The target is an EthD domain-containing protein from Actinomycetota.

Target sequence: MFKAVVLWERAPDADWYARHTELCKQVPGVTFRAGRILGSPAGKPDREQYAEFEFADRESFDRGMSSMEMGAAVEDGQTQGIPFHVYFVEVA

Starting nanobody sequence: EVQLVESGGGLVQAGGSLRLSCAASGRTSSIYTMGWFRQAPGKERTFVARIYWISGSTYYADSVKGRFTISRDNAKNTVYLQMNSLKPEDTAIYYCAALVFEEDNSPVNYWGQGTQVTVSS

The two are predicted to dock like this:
């Protein structure tokens, strides 16, 4: 199982993020999940919004991450002026 | 920081061909995609073609499919746009673009200055 994990420095506007999520769900082969980061054991978290793009195998991950829908989702995310950070993960 | 330099624009008759080049320099190690956008007079900039750097997967706007081919030379950090069967409606300023993940894994877009393509009927 492979994922692209997204961590936003601040939580985007909730209404905007709901619409953004609809673009993310259009990525071929994806199971998309998102949630607010509730906190950290150290207190204030340095990331406030979590998202993941999950794919069943390496082939579907490569296809999804190279799709026009994924490109559109990244571009849409960039419109809000909130930095977000992307990590590729192989889940053991 | 990444710099993008386009070349290869010019004047060509309808039905003709042109090849655009875009060379990337600077901190190029984390390029995610490169591609081409175009802006016709009085219009907004629109997507033409994109190549994903690692996989080599390519995508095209419907208006150019079958006529345009994007390709890359990883050793030169250069992307090409081969434009065949050109039409007057392809007349535009063509901009090279790169999406780069910076050291903090955030996406940043870089743009070239553009190169003019004019297709005469």
């Amino acid at each position: 199982m492979f994922k692209a994990v997204v961590l936003w420095e601040r939580a985007p506007d909730a209404d905007w993020y709901a619409r953004h999520t609809e673009l993310c769900k259009q990525v071929p082969g994806v199971t998309f999940r998102a949630g607010r980061i509730l906190g950290s054991p150290a207190g204030k978290p340095d990331r406030e919004q979590y998202a993941e793009f999950e794919f069943a195998d390496r082939e579907s991950f490569d296809r999804g991450m190279s799709s026009m829908e994924m490109g559109a989702a990244v571009e849409d995310g960039q419109t809000q002026g909130i930095p977000f950070h992307v990590y590729f993960v192989e889940v053991a | 920081e990444v710099q993008l330099v386009e070349s290869g624009g010019g004047l060509v008759q309808a039905g003709g061909s042109l090849r655009l080049s875009c060379a990337a320099s600077g901190r190029t190690s984390s390029i995610y995609t490169m591609g081409w956008f175009r802006q016709a007079p009085g219009k907004e900039r629109t997507f033409v073609a994109r190549i994903y750097w690692i996989s080599g997967s390519t995508y095209y706007a419907d208006s150019v499919k079958g006529r345009f081919t994007i390709s890359r030379d990883n050793a030169k950090n250069t992307v090409y746009l081969q434009m065949n069967s050109l039409k007057p409606e392809d007349t535009a300023i063509y901009y090279c673009a790169a999406l780069v993940f910076e050291e903090d894994n955030s996406p940043v877009n870089y743009w070239g200055q553009g190169t003019q393509v004019t297709v005469s009927s």

Every structure and binding effect we discuss is computed rather than measured.

## Design 1: Leu99→Phe

We begin in the binder's CDR3, numbering each chain sequentially rather than by an antibody scheme. Leu99→Phe likely disfavors complex formation. The leucine only grazes the target's Val74 and Gln78, and with phenylalanine the binder cannot be placed reliably. Perhaps a rigid ring fits poorly beside that helix. The starting sequence remains our working design.

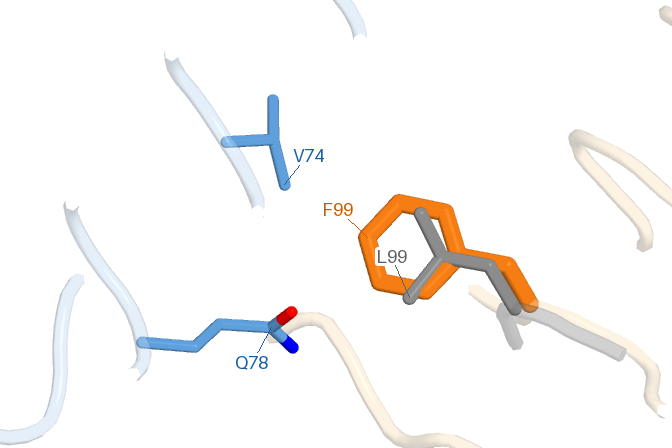
Leu99→Phe, with the old side chain in gray, the new one in orange, and target Val74 and Gln78 in blue. The close-ups each come from a single predicted structure, whose polar contacts are dashed; the text goes by what most predictions agree on, which may be fewer bonds.

## Design 2: Tyr59→Ile, Asp104→Leu

For binding, Tyr59→Ile in CDR2 with Asp104→Leu in CDR3 is predicted to be harmful. Tyr59 lies against target Ser66, Ser67 and Met68 and hydrogen-bonds to the Ser66 backbone, while Asp104 holds target His85. The variant's position is uncertain, so either the lost ring or the lost charge could matter. We keep neither swap.

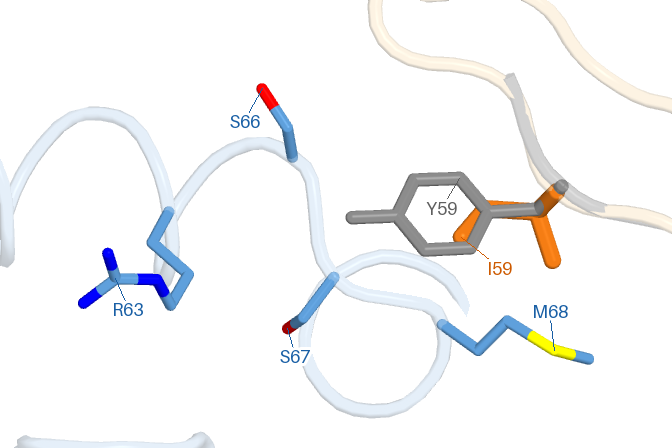
Tyr59→Ile, overlaid on the earlier pose, near target Ser66, Ser67 and Met68.

## Design 3: Tyr59→Leu, Asn105→Phe

If we make Tyr59→Leu and, in CDR3, Asn105→Phe, the working design is expected to remain the better binder. Asn105 pairs backbone to backbone with Val86 on a target strand. No dependable complex emerges here. Bulk might disturb that pairing, but the ring at 59 is gone too, and we cannot separate the effects.

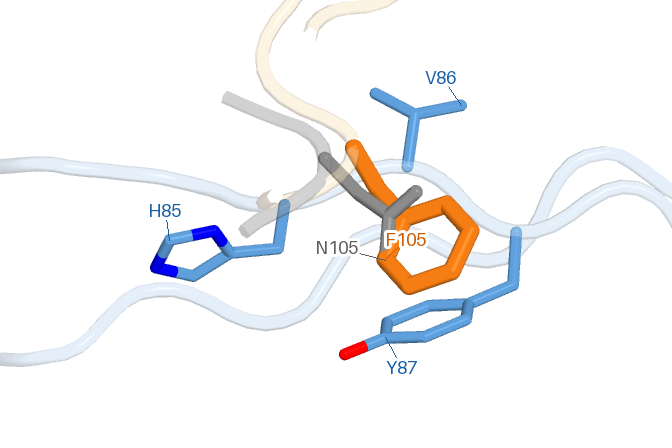
Asn105→Phe beside target His85, Val86 and Tyr87.

## Design 4: Tyr52→Phe, Asn105→Gly

With Tyr52→Phe in CDR2 and Asn105→Gly, predicted binding surpasses that of the working design. Position 52 gives up its hydrogen bond to the target's Ser67 backbone, but now rests against both Ser66 and Ser67. Gly105 preserves the backbone bond to target Val86, which needs no side chain.

Elsewhere, binder Tyr32 settles against target Met65, and Asp104 gains a backbone hydrogen bond with target Tyr87. The loops may be seating more closely, though neither swap can take the credit alone. Both enter the working design.

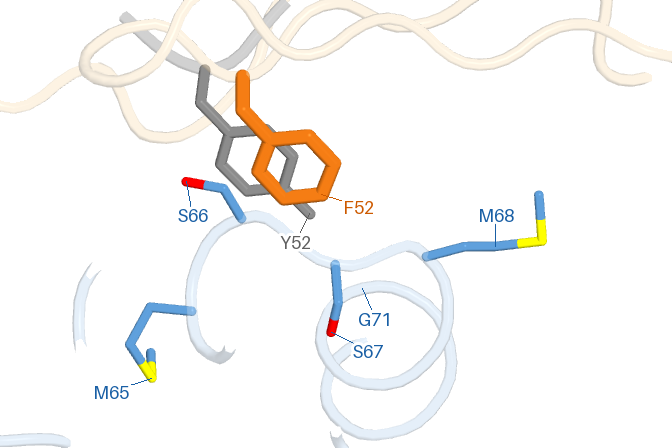
Tyr52→Phe among target Met65, Ser66, Ser67, Met68 and Gly71.

## Design 5: Asp104→Ser

Put simply, Asp104→Ser is predicted to make this binder stick much less tightly. The aspartate leans on target His85 and has backbone hydrogen bonds with His85 and Tyr87. Serine yields no trustworthy arrangement, which suggests that the side chain's charge or shape matters along with the backbone.

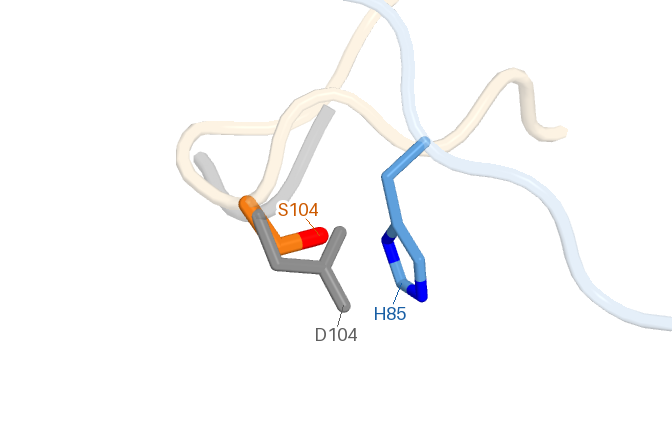
Asp104→Ser next to target His85.

## Design 6: Tyr59→Phe

Tyr59→Phe likely leaves complex formation about the same. The hydrogen bond to the target's Ser66 backbone disappears, as does the contact with Ser67, but the ring stays against Met68. So the hydroxyl seems dispensable, and the ring's hydrophobic contact may be the useful part. With nothing gained, we keep tyrosine.

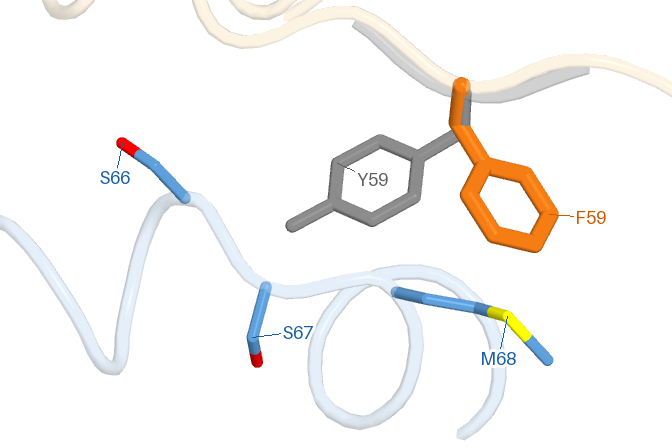
Tyr59→Phe beside target Ser66, Ser67 and Met68.

## Design 7: Arg50→Lys, Leu99→Tyr, Ser106→Gly

For modelled binding, Arg50→Lys in CDR2 with Leu99→Tyr and Ser106→Gly in CDR3 is very harmful. Arg50 forms a salt bridge with target Glu75, while Leu99 brushes the target's helix and Ser106 its Phe84 and His85. The new contacts are unresolved. A ring at 99 recalls Design 1, but with three swaps that is only a suspicion.

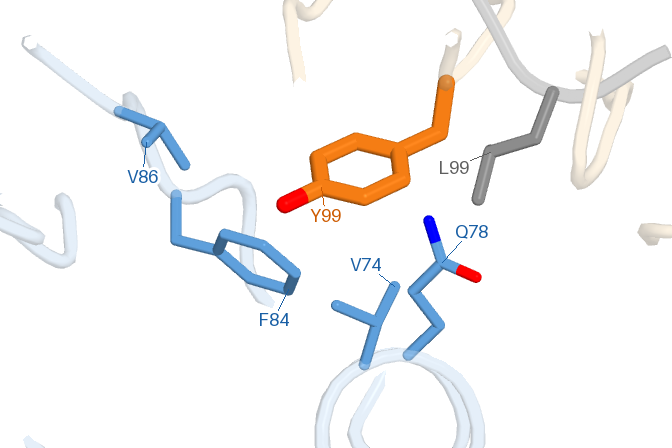
Leu99→Tyr near target Val74, Gln78, Phe84 and Val86.

## Design 8: Phe52→Thr

If Phe52→Thr goes ahead, we expect the working design to be the better binder by far. Phenylalanine covers target Ser66 and Ser67, whereas threonine leaves the binder without a convincing placement. A short, branched side chain probably cannot replace that broad face.

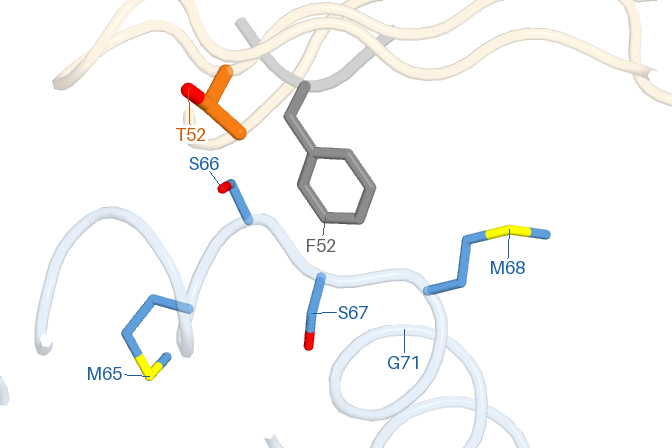
Phe52→Thr facing target Ser66, Ser67, Met68 and Gly71.

## Design 9: Tyr32→His, Ser57→Trp, Gly105→Arg

With Tyr32→His, Ser57→Trp and Gly105→Arg, one swap in each CDR, computed binding trails the working design badly. Tyr32 touches target Met65 and bonds to its backbone, Ser57 skims target Ser66, and Gly105 pairs with target Val86. We get no reliable view of the replacements. Shortening the first or enlarging the others could each be costly.

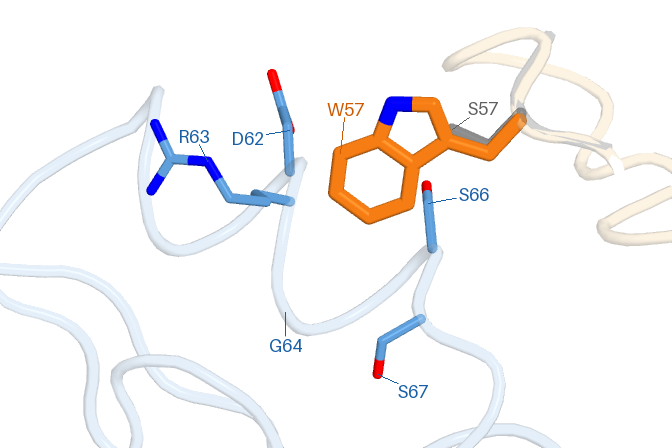
Ser57→Trp, overlaid on the earlier pose, near target Asp62, Arg63, Ser66 and Ser67.

## Design 10: Phe52→Leu

In plain terms, Phe52→Leu gives a much looser predicted grip. Leucine is hydrophobic too, yet the ring's fit against target Ser66 and Ser67 gives way to an uncertain complex. Taken with threonine, this suggests that the site needs a flat aromatic shape.

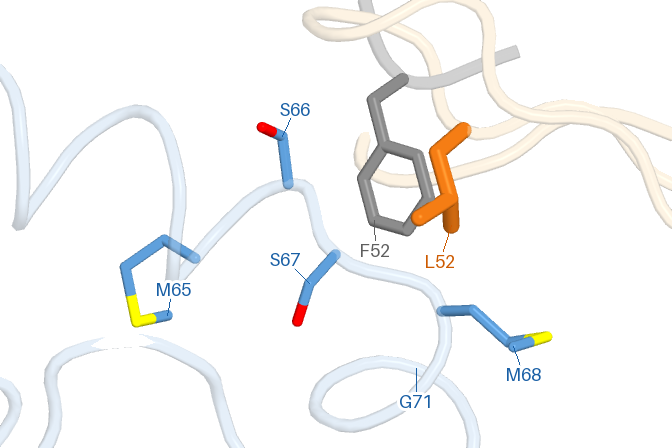
Phe52→Leu among target Met65, Ser66, Ser67 and Met68.

## Design 11: Gly105→Gln

Gly105→Gln likely disfavors complex formation strongly. In principle glutamine can make the same backbone bond to target Val86, but no clear binding mode appears. Space may be limited here, although the original asparagine, just one carbon shorter, does make that bond.

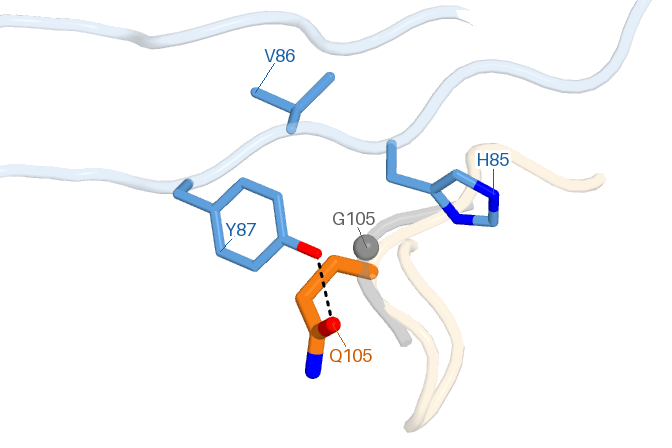
Gly105→Gln alongside target His85, Val86 and Tyr87.

## Design 12: Ser55→Asn, Phe101→Trp, Pro107→Gly

For binding, Ser55→Asn in CDR2 with Phe101→Trp and Pro107→Gly in CDR3 is computed to be very damaging. Ser55 hydrogen-bonds to target Ser66, Phe101 meets target Val86, and Pro107 nestles among target Val74, Gln78 and Phe84. The variant has no well-defined position. Glycine removes both proline's contact surface and its rigidity, a plausible cause that this design does not isolate.

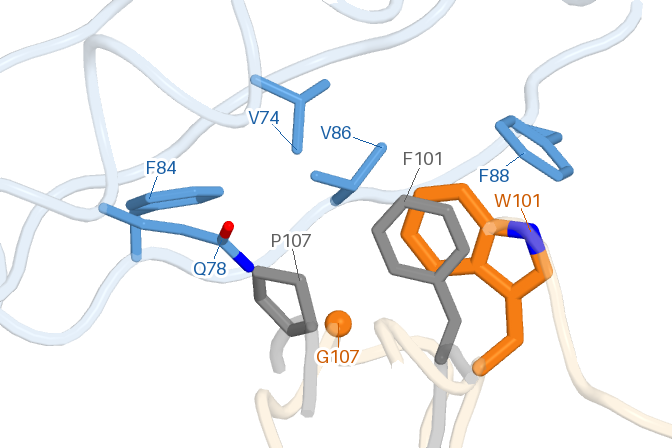
Pro107→Gly and Phe101→Trp with target Val74, Gln78, Phe84, Val86 and Phe88.

## Design 13: Phe52→Lys

Make the swap Phe52→Lys, and the working design stays far ahead in predicted binding. A flexible, charged chain replaces the ring over target Ser66 and Ser67, and its contacts cannot be assigned. Again the missing ring is a likely reason, perhaps with an added cost for partly burying a charge.

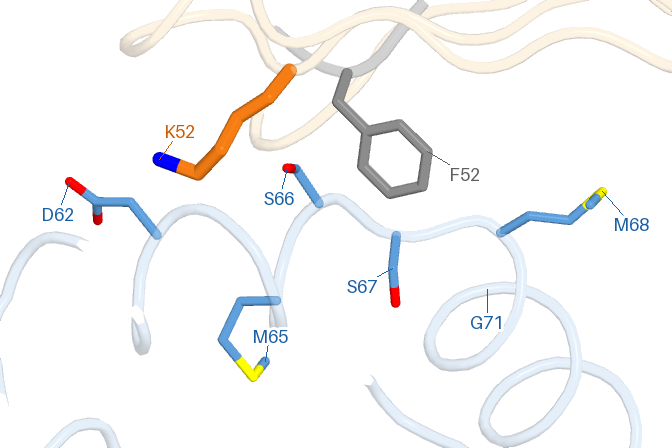
Phe52→Lys near target Asp62, Ser66, Ser67 and Met68.

## Design 14: Ser57→Lys, Asp104→Thr, Gly105→Leu

Modelled binding with Ser57→Lys, Asp104→Thr and Gly105→Leu falls far short of the working design. Ser57 hardly reaches target Ser66, but the other two hold the target strand from His85 to Tyr87. The new geometry is unclear. Since single swaps at 104 and 105 are already costly, those positions are the natural suspects.

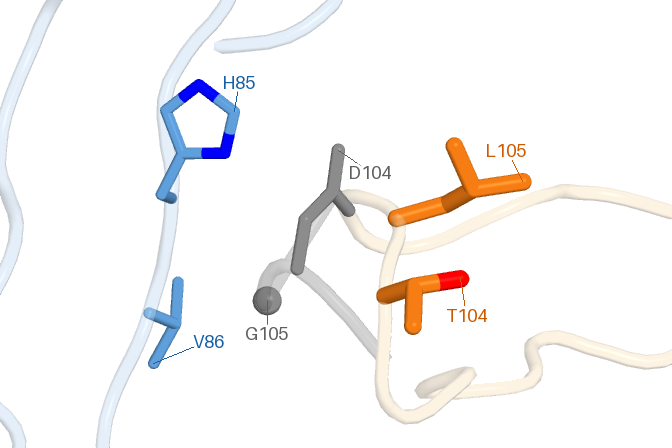
Gly105→Leu and Asp104→Thr, overlaid on the earlier pose, beside target His85 and Val86.

## Design 15: Gly105→Tyr

Simply put, we expect Gly105→Tyr to make the binder hold on far less tightly. Glycine pairs with the target's Val86 backbone, while tyrosine produces no credible docking. As with glutamine, a large side chain may keep the two backbones from meeting.

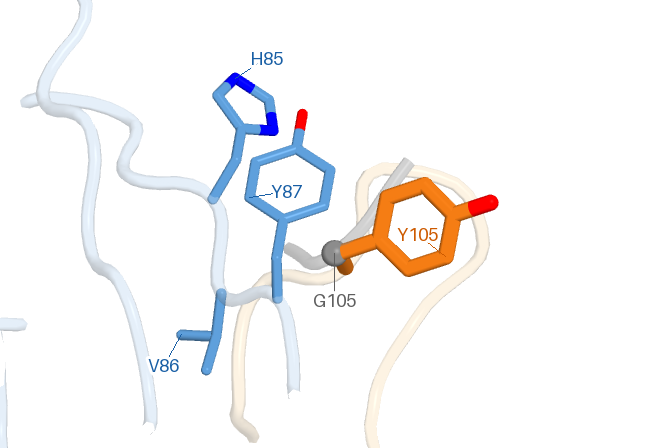
Gly105→Tyr next to target His85, Val86 and Tyr87.

## Design 16: Phe52→Tyr, Ser55→Asp, Pro107→Leu

Together, Phe52→Tyr, Ser55→Asp and Pro107→Leu likely hinder complex formation severely. The first two alter residues touching target Ser66, and the third removes the proline lying between the target's helix and strand. Where the variant sits is doubtful. Tyrosine at 52 is accommodated in the starting complex, so the added charge or the lost proline may matter more.

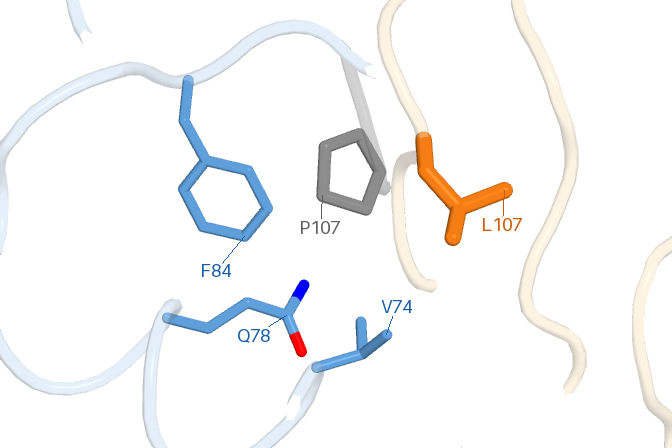
Pro107→Leu, overlaid on the earlier pose, among target Val74, Gln78 and Phe84.

## Design 17: Ser55→Ala, Leu99→Met

For binding, Ser55→Ala with Leu99→Met is predicted to be beneficial. Ala55 lacks serine's hydroxyl but still has a hydrogen bond to target Ser66, through the backbone. Met99 presses against target Val74, which leucine only grazes, and binder Ser57 gains a bond to the target's Ser66 backbone.

Methionine is unbranched and flexible, so it may reach the helix in a way that leucine and the aromatic rings cannot. The gain belongs to the pair, and both join the working design.

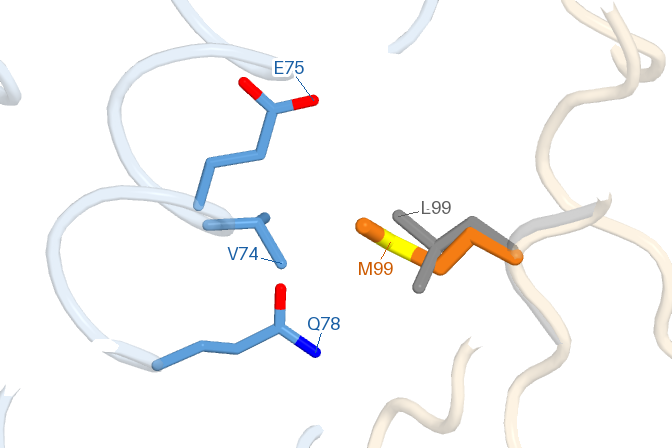
Leu99→Met beside target Val74, Glu75 and Gln78.

## Design 18: Arg50→Lys

If Arg50→Lys goes ahead alone, the variant is expected to outperform the working design as a binder. Both side chains form a salt bridge with target Glu75, so the contacts do not explain the gain. Recall that this swap is also part of Design 7: a poor combination need not condemn each member. We carry lysine forward.

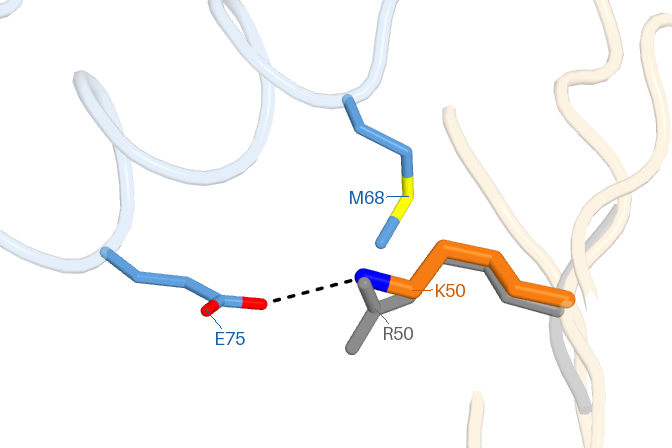
Arg50→Lys near target Met68 and Glu75.

## Design 19: Ser29→Phe, Ile31→Thr, Ser106→Val

With Ser29→Phe and Ile31→Thr in CDR1, plus Ser106→Val, predicted binding exceeds that of the working design. Neither CDR1 position has a lasting contact with the target, before or after. Val106, however, lies against target His85, which serine scarcely reaches, and valine's preference for an extended backbone may suit this place beside a strand.

Other contacts shift too. Binder Ile54 meets target Met65, Met99 reaches target Glu75, and Asp104 gains a salt bridge with target Arg47. Meanwhile Ser57 loses its bond to target Ser66, and Asp104 its backbone bond with target Tyr87. Valine offers the most direct explanation, but it is not tested alone. We keep all three.

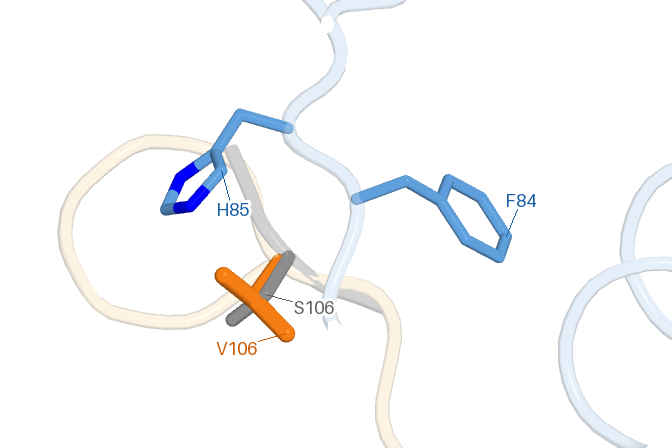
Ser106→Val beside target Phe84 and His85.

## What this target wants

Design 19 is the best overall, with a confidently modelled interface and far better predicted binding than the start. It carries Ser29→Phe, Ile31→Thr, Arg50→Lys, Tyr52→Phe, Ser55→Ala, Leu99→Met, Asn105→Gly and Ser106→Val.

Final sequence: EVQLVESGGGLVQAGGSLRLSCAASGRTFSTYTMGWFRQAPGKERTFVAKIFWIAGSTYYADSVKGRFTISRDNAKNTVYLQMNSLKPEDTAIYYCAAMVFEEDGVPVNYWGQGTQVTVSS

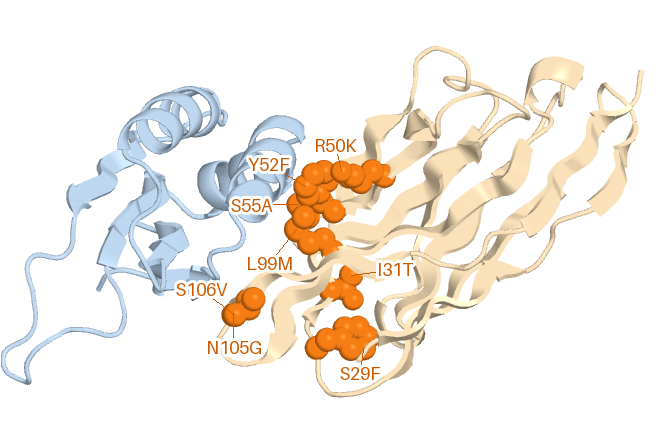
The whole final complex, with the target pale blue, the binder pale orange, and side chains that differ from the start as orange spheres.

Along the target's helical surface, the predictions favor hydrophobic cover with a few polar anchors. Binder Phe52 spreads over target Ser66, Ser67, Met68 and Gly71. Tyr32 and Ile54 cover target Met65, while framework Phe47 and a ring at 59, either tyrosine or phenylalanine, meet target Met68. A small alanine suffices at 55. Target Glu75 is matched by a positive charge at binder position 50, preferably lysine, and target Val74 by the flexible Met99. Pro107 spans target Val74 and Phe84, and both its backbone and binder Asn109 hydrogen-bond to target Gln78.

Along the target's strand, the predictions favor a closely fitting CDR3. That means aspartate at 104 for target Arg47, His85 and Tyr87, glycine at 105 pairing with the target's Val86 backbone, valine at 106 against target His85, and Phe101 over target Val86 and Phe88.

The clearest things to avoid, from single swaps, are a nonaromatic residue at 52, a long or bulky one at 105, serine at 104 and phenylalanine at 99. Removing the ring at 59 or the proline at 107 also looks unfavorable in the predictions, though that evidence comes only from combined swaps.